Designing a nanobody against DnaG primase

The target was the DNA primase DnaG of Nanoarchaeum equitans, or possibly one domain of it.

Target sequence: MAKFAPVQYKYIIKAEFEIDGIVDREDIIGAIFGQTEGLLGMELDLRELQKQGKLGRIEVEYKRVGNKTIGTITIPTSLKAVETSLIAAAIETVDRVGPAKARFRVKEIVDVRSSKREYIRNRAKELFVQLLSKTAPDIEELRRELEEAYYSKQLIEYGEEKLPAGPLVEKSDEIILVEGRADVVNLVKHGILNVLGMNGINIPKSVVELSKRKKVTLFIDGDRGGELVLRNLLAAGADIDYVAVAPPGREVEELTNKEILKALKSKIPLEQYIKNLRISINNDENKEKYKELLSKVFDTKKAIVFDEQFNIIDEKPLEEIDKLPSAYGIAIDKILDNETYAKIKGKYQLILALDSNVNAQERVITLKDIQ

Starting nanobody: EVQLVESGGGVVQPGGSLRLSCAASGFSFSSYYLYWYRQAAGIERELIAYISRGGETNYVDSVKGRFTISRDNSENTMYLQMNSLRAEDTGLYYCAAKSYTYGKNPQLYEYWGQGTLVTVSS

Here is the predicted structure of the unmutated complex.
């Protein structure tokens, strides 16, 4: 006889319901699946989770009270607390069972492995806050918000600017410096406690001062925005010792534990990172084409779009940049700023500009980059 | 093209019986909760009985024990057996079929008949 591992449930969702009518049991279960379909994305779809054995059988107990159906549902889950809380909140959105109006309310989420009252209270508080504040349309955004709320309690404030930091930032001789709060939360979540965040492009004085006293590893995203952060830090006089870079196209705030540890172990001295940037551009076989296009647009107050063979497709004055067609690339006679980027975002794979102060998703090459 | 048609109404003496029928065309009853409503002169329509897709029934107090709702999905027909009729049971009897769909375009589908007259008088 084949042996099956028993499903170990971690949590039980208990919810109450009131339905304005007499309904079939099958319609109660059908409404839960039907009205939550698509709300939490494919990986938290209730039917799919049940097929995977991660969601147990929904048990329904009810009675008729006058013209109403009143009862409870019990849903065992082997999911983590975050996902269980999201499913519980989604169940409260069920407002119709068959033709009848309905109201569902989560009574409690029980921790099967542990009856720790403090854990249950903390999770219930987080669930309640999220229900009151949720307008988020994206499950990944909701997941990040829930995780941020939970791990934010472990952060401290550093300096006069009240920067987000891990609890060991003052005690450590070495600091991991990241761009923002979301990066700090993700590193703390993964056990990196000597981390300090900044407020975007503006470089805090406390960061510059700290960088002169401690060893600093700057941990940046694997795109052009990370390079801009480094440039701003150096211009402000910060003393950066090492650079760690997220995988290409990845952000520090989204990295897994393995990716974080790999990136930090692969950090390189600042000098070497700067040399690597120059070598990468010098080895680009199209470097002379970039120079030609930038030279052609320079001091013309125009923008030029070009194909993959670097043939000019169209050109217009900068004030008409939004009227240029989508193409392989665009060259512009200005510094790439937020206003200009908003008009060309998503239309090109390559942007050539005089300089850039934008964290663009596309590859940006400036005059400084091609010298 | 979608219709509900009631039949079986008529004049009956107090204490008598009638059997109403509601037949559907253009759609199948199998997905629907089925309802009987009654409207006396000068009064809003009132729900008097309904039956779920699975056969669960519900009645208002004034007709409990006297009326029996049933459905035959294979004949696409619903019935109301009315016994021990009273003068206050006089009115226009409507059938309705309701179904709620989930998904991208959640919607309550409702179909109504035109009614059949029941008169209970001496």

The site on the target comprised a loop at Ile22 to Asp24, helical residues between Asp27 and Gln35, a strand and loop from Arg64 to Asn67, and a loop at Arg96 to Pro99. All structures and binding outcomes here came from computation, not from experiment. Residues are numbered sequentially along each chain, without an antibody scheme. Every change was made in the nanobody, on the best design so far, called the parent sequence.

1. The first design put arginine in place of Tyr50, threonine in place of Ser52 and tyrosine in place of Asn58, all in CDR2. Tyr50 and Asn58 had lain against target Ile22, bonding to its backbone and to Asn67 respectively, while Ser52 had hydrogen-bonded to target Asp24. Predicted affinity held level, and the parent stayed. In a shifted pose, Thr52 and Tyr58 covered more surface, but binder Glu56 neared target Asp24, so repulsion may have offset any gain.

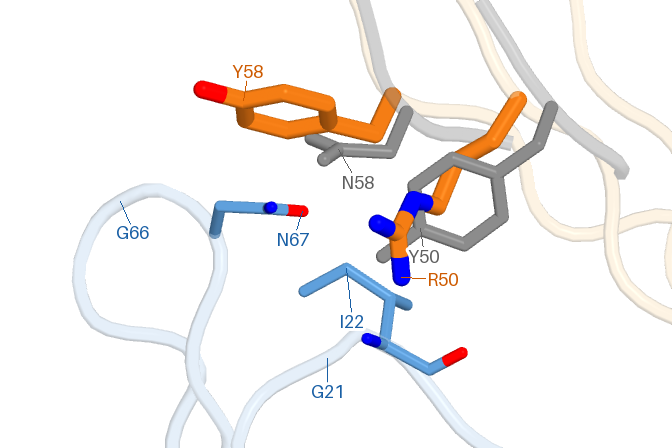
Arginine in place of Tyr50 and tyrosine in place of Asn58 near target Ile22 and Asn67, with old side chains gray, new ones orange and target residues blue. Each close-up shows one of several predicted models, with close polar atoms joined by dashes; the text counts only contacts that most of the models share.

2. Arginine went in place of Tyr102, a CDR3 residue that had rested on target Ala31, Gly34 and Gln35 and bonded to the Gly98 backbone. Predicted affinity fell sharply, and the change was dropped. No reliable pose emerged; a flexible, charged chain probably could not substitute for a flat ring against these small helical residues.

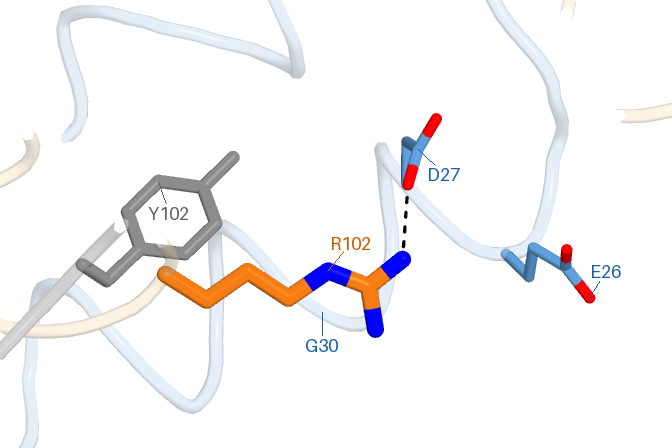
Arginine in place of Tyr102, with target Glu26, Asp27 and Gly30.

3. Alanine in place of Tyr50 removed the ring that had touched target Ile22 and bonded to its backbone. This was computed to be favorable and became the parent sequence. Ala50 still met Ile22, and binder Asn58 gained target Arg64 and the Gly66 backbone, suggesting that the smaller residue let CDR2 settle differently.

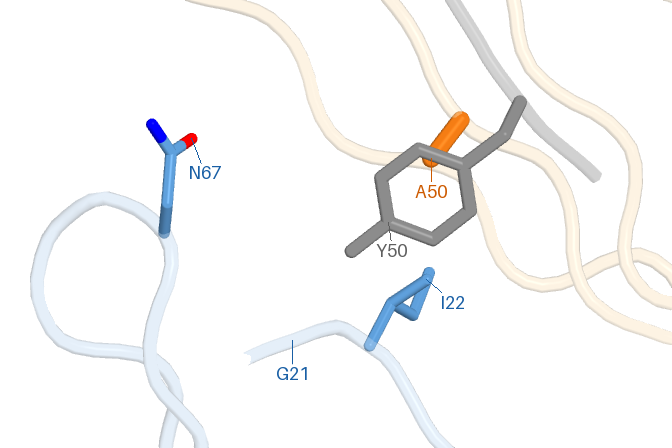
Alanine in place of Tyr50, with target Ile22 and Asn67.

4. Serine in place of Ala50 came with tryptophan in place of Leu108 in CDR3; the old residues had touched target Ile22 and Pro99 respectively. The design underperformed in silico and was discarded. Trp108 reached target Arg96 and Pro99, but Ser50 lost Ile22 and binder Asn58 lost target Arg64, losses the larger ring apparently did not repay.

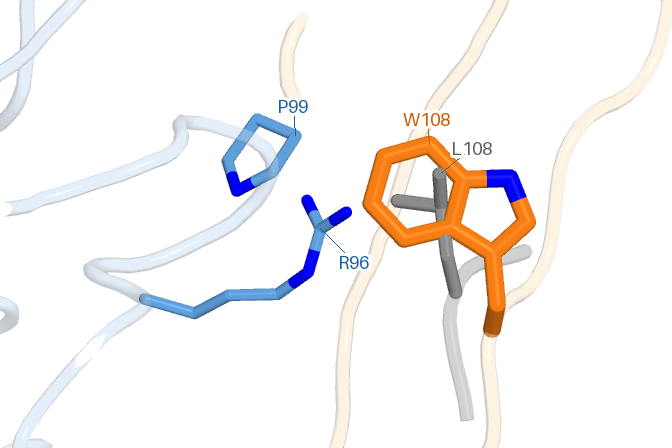
Tryptophan in place of Leu108, with target Arg96 and Pro99.

5. Serine in place of Ala50, beside target Ile22, was next paired with aspartate in place of Gly103, which had grazed target Gly34 from CDR3. Predicted affinity was essentially unchanged, so the parent remained. Ser50 brushed target Asn67, and Asp103 found no steady partner. This hinted that tryptophan had been the liability in design 4.

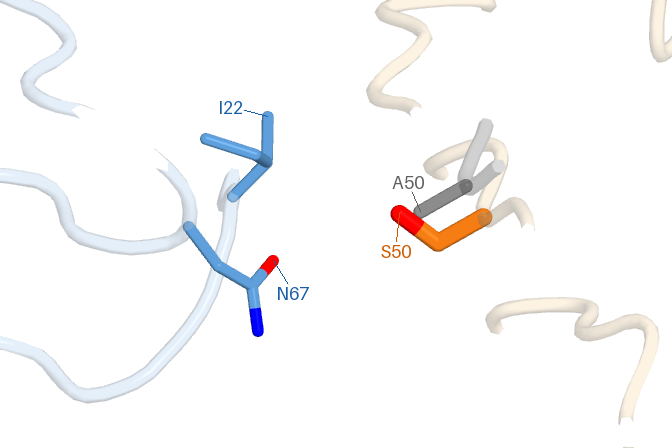
Serine in place of Ala50, with target Ile22 and Asn67.

6. Threonine was tried alone in place of Ala50, which had contacted target Ile22. Predicted affinity rose slightly, making this the parent sequence. Thr50 only skimmed target Ile22 and Asn67, and binder Asn58 lost target Arg64, so the contacts did not explain the gain.

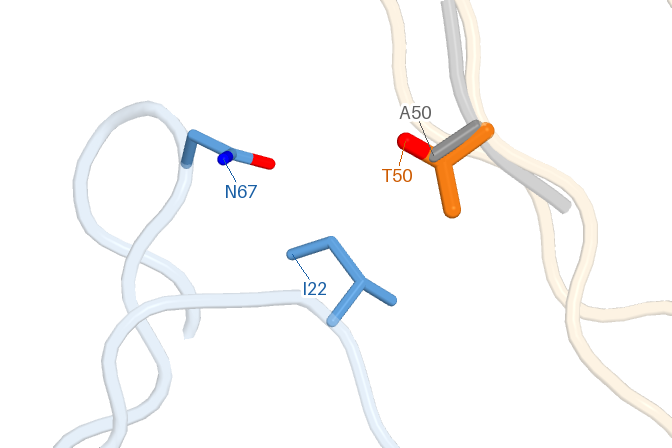
Threonine in place of Ala50, with target Ile22 and Asn67.

7. Methionine in place of Thr50 lengthened a side chain that had scarcely reached target Ile22 and Asn67. The change was computed to be neutral and was not kept. Met50 leaned on Ile22 and binder Asn58 bonded to Asn67, perhaps balancing the lost salt bridge between binder Glu56 and target Arg64.

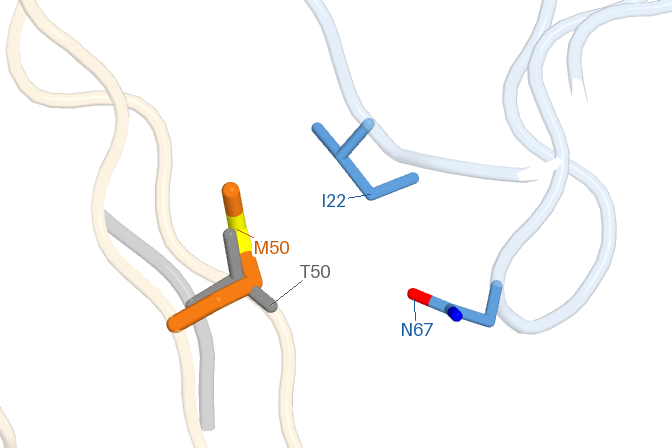
Methionine in place of Thr50, with target Ile22 and Asn67.

8. This design put serine in place of the lightly engaged Thr50 and tyrosine in place of Glu56, which had paired with target Arg64 while lying near Asp24. It was predicted to impair binding and was set aside. The pose moved, with Tyr56 against target Ile22 and Arg64 and CDR1 against target Leu168 and Leu193. The charge pair may have been worth more than this added surface.

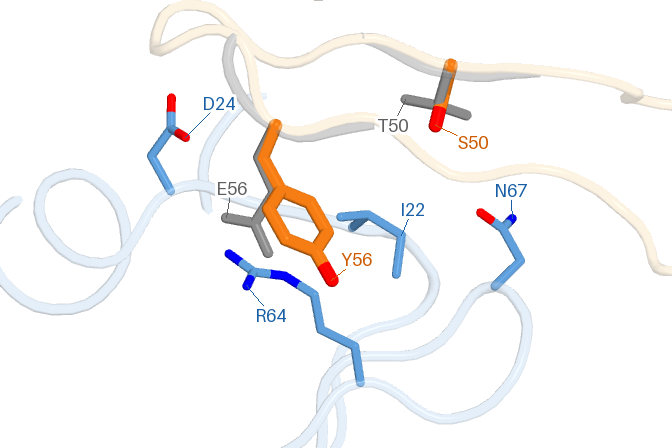
Tyrosine in place of Glu56 and serine in place of Thr50, with target Ile22, Asp24 and Arg64.

9. Histidine in place of Tyr33, tyrosine in place of Arg53, phenylalanine in place of Asn58 and tyrosine in place of Lys98 spanned all three CDRs. On the target, Tyr33 and Arg53 had bonded to Asp24 and Asp27, Asn58 had met Ile22 and Gly66, and Lys98 had touched Pro99. The combination was computed to be strongly unfavorable and was rejected. No dependable pose remained, plausibly because the aspartates lost their partners, though no single change could be blamed.

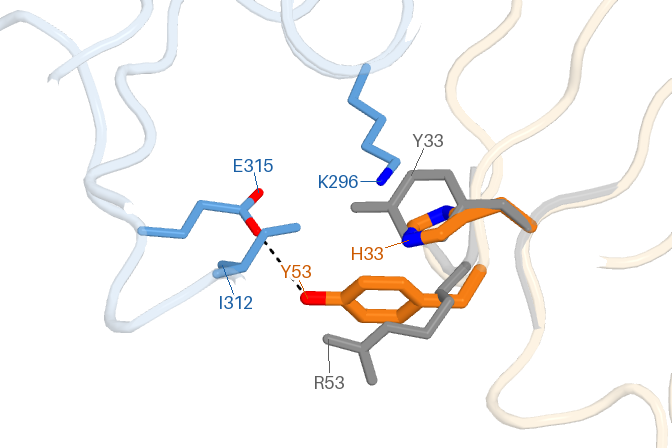
Histidine in place of Tyr33 and tyrosine in place of Arg53, with target Lys296, Ile312 and Glu315.

10. Arginine went in place of Ser30, a CDR1 residue without steady contact, and serine in place of Thr50, at the edge of target Ile22 and Asn67. The design matched its parent in silico and was not adopted. Contacts stayed as they were, which probably explained the tie.

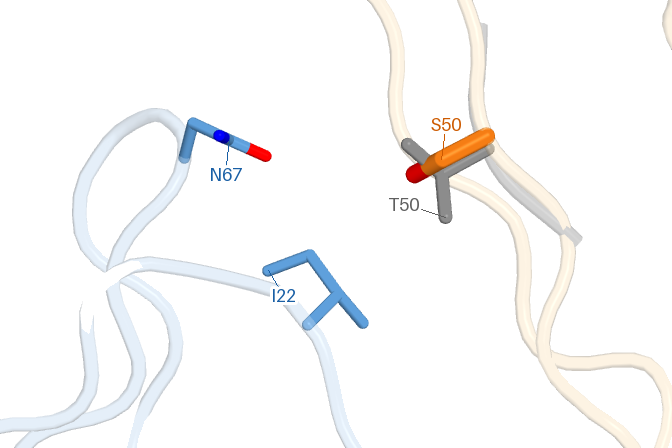
Serine in place of Thr50, with target Ile22 and Asn67.

11. Asparagine in place of Tyr32, which had no lasting target contact, accompanied serine in place of Thr50, which had grazed target Ile22 and Asn67. Predicted affinity fell, and the parent stood. Neither new residue engaged the target, and binder Tyr102 lost its bond to target Gly98. Since serine had been tolerated in design 10, Tyr32 may have supported the binding loops from within CDR1.

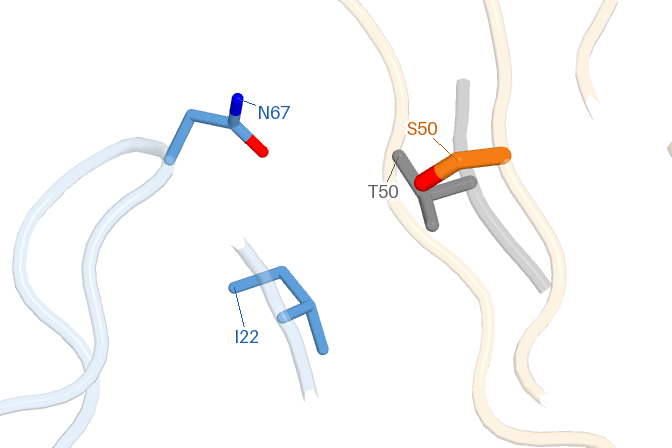
Serine in place of Thr50, with target Ile22 and Asn67.

12. Threonine went in place of both Ser28 and Ser52, tyrosine in place of both Thr50 and Asn58, and serine in place of Gly54. Ser28 had lacked steady contact, Ser52 and the Gly54 backbone had bonded to target Asp24, and Thr50 and Asn58 had bordered target Ile22. The design outperformed its parent in silico and replaced it. Ser54 added a side-chain bond to Asp24, Thr52 and both tyrosines lay against Ile22, and Tyr50 bonded to the Ile22 backbone and target Asn67. Fuller packing and hydrogen bonding probably helped together.

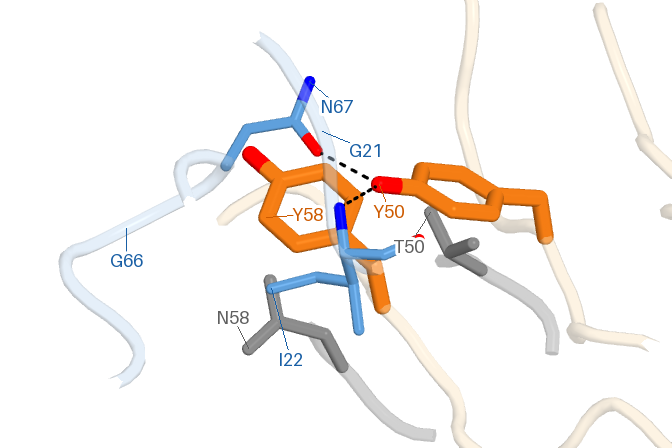
Tyrosines in place of Asn58 and Thr50, with target Ile22, Gly66 and Asn67.

13. Next came glutamine in place of Tyr35, isoleucine in place of Tyr50, serine in place of Arg53, histidine in place of Glu56 and tryptophan in place of Tyr100. Their main target partners had been, in order, Pro99 (faintly), Ile22, Asp27, Arg64 and Arg96. Predicted affinity fell steeply, and none was retained. The nanobody shifted, bringing His56 to target Lys205, Val208 and Glu209, and Trp100 toward target Val23 and Asp27. Losing the salt bridges to Asp27 and Arg64 was a likely cost.

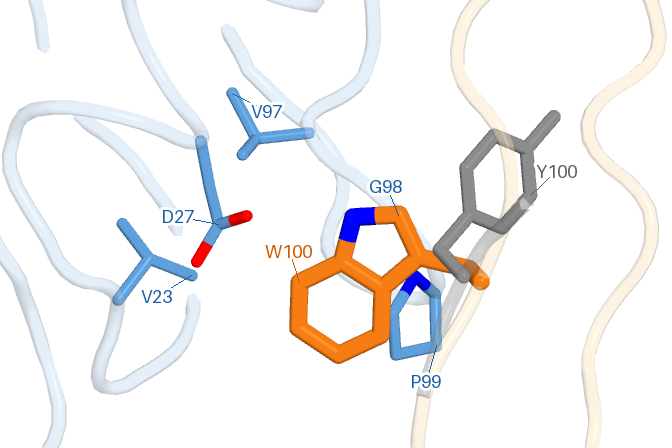
Tryptophan in place of Tyr100, with target Val23, Asp27, Gly98 and Pro99.

14. This design had methionine in place of Leu34, serine in place of Tyr50, arginine in place of Thr101, glutamate in place of Leu108 and aspartate in place of Glu110. Only Tyr50, on target Ile22 and Asn67, and Leu108, on target Pro99, had made steady contacts. The set was predicted to improve binding and became the parent sequence. Glu108 formed a salt bridge with target Arg96, which binder Tyr102 now also touched, while the other new residues had no steady partners. Charge pairing was a plausible cause, though never isolated.

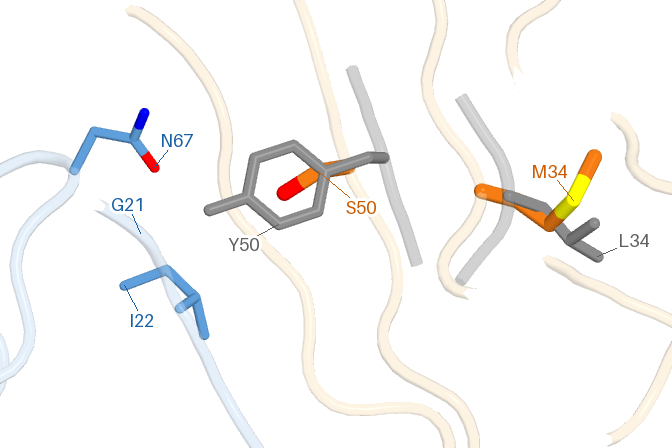
Serine in place of Tyr50 and methionine in place of Leu34, with target Ile22 and Asn67.

15. Glutamine in place of Glu56, the salt-bridge partner of target Arg64, came with arginine in place of Lys104, an unengaged CDR3 residue. The pair was computed to be unfavorable and was dropped. Gln56 made only glancing contacts, Arg104 reached target Gln35, Glu37 and Leu39, and binder Tyr102 left target Ala31 and Gly34. Either the missing charge or the displaced ring could have been responsible.

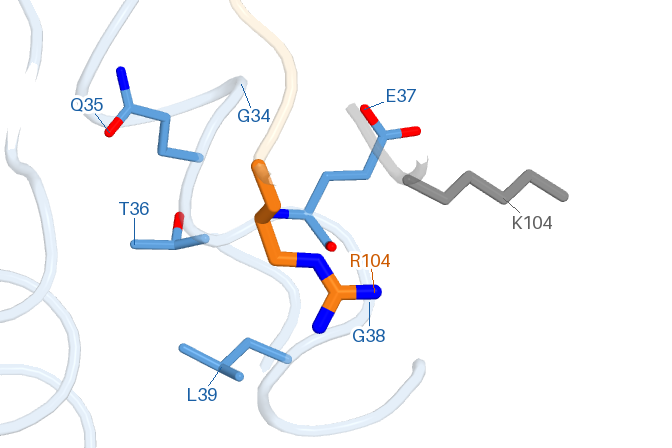
Arginine in place of Lys104, with target Gln35, Glu37 and Leu39.

16. Within CDR3, arginine went in place of Ser99, which had just reached target Pro99, and glutamate in place of Asp110, which had no steady partner. The design greatly underperformed in silico and was abandoned. It gave no trustworthy pose. Because earlier parents had carried Glu110, crowding by the large arginine seemed the likelier cause.

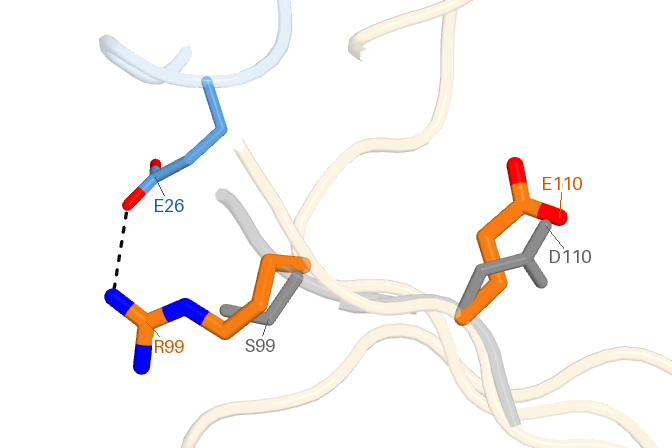
Arginine in place of Ser99 and glutamate in place of Asp110, with target Glu26.

17. Aspartate went in place of both Ser31 in CDR1 and Gly55 in CDR2, neither in steady contact with the target. Predicted affinity fell, leaving the parent in place. The aspartates found no partners, binder Glu56 approached target Asp24, and binder Tyr100 left target Arg96 and Gly98. Extra negative charge near an acidic patch may have unsettled the loops.

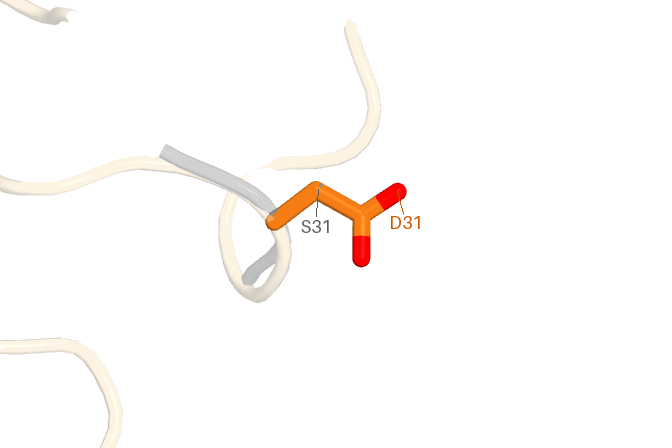
Aspartate in place of Ser31, with no target residue near enough to draw.

Design 14 was the best overall, with a confidently modelled interface and a predicted affinity far above that of the starting nanobody.

Final sequence: EVQLVESGGGVVQPGGSLRLSCAASGFTFSSYYMYWYRQAAGIERELIASITRSGETYYVDSVKGRFTISRDNSENTMYLQMNSLRAEDTGLYYCAAKSYRYGKNPQEYDYWGQGTLVTVSS

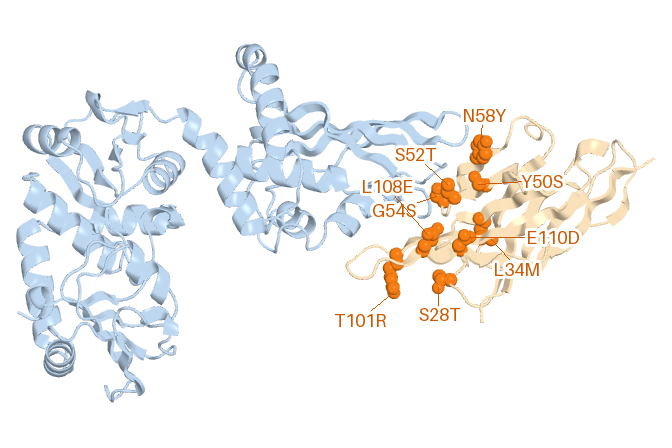
The final complex, with the target pale blue, the nanobody pale orange and side chains that differ from the start as orange spheres.

The predictions favored a binder that surrounded target Asp24 and Asp27 with hydrogen-bond donors: Tyr33, small hydroxyl-bearing residues at 52 and 54, and positively charged Arg53. On either side they favored acidic residues, Glu56 facing target Arg64 and Glu108 facing target Arg96. Aromatic rings supplied much of the packing, with Tyr58 over target Ile22, Gly66 and Asn67, Tyr100 on target Arg96 and Gly98, and Tyr102 along the helix, while Lys98 rested on target Pro99. Apart from Tyr102, these preferences were inferred from grouped changes and modelled contacts.

Binder position 50 accepted several sizes and needed no steady contact. The predictions argued against arginine at binder position 102 and, less directly, against bulk at 99 or 108, removing the charges at 53 or 56, replacing Tyr32 or Tyr33, and adding acids at 31 and 55.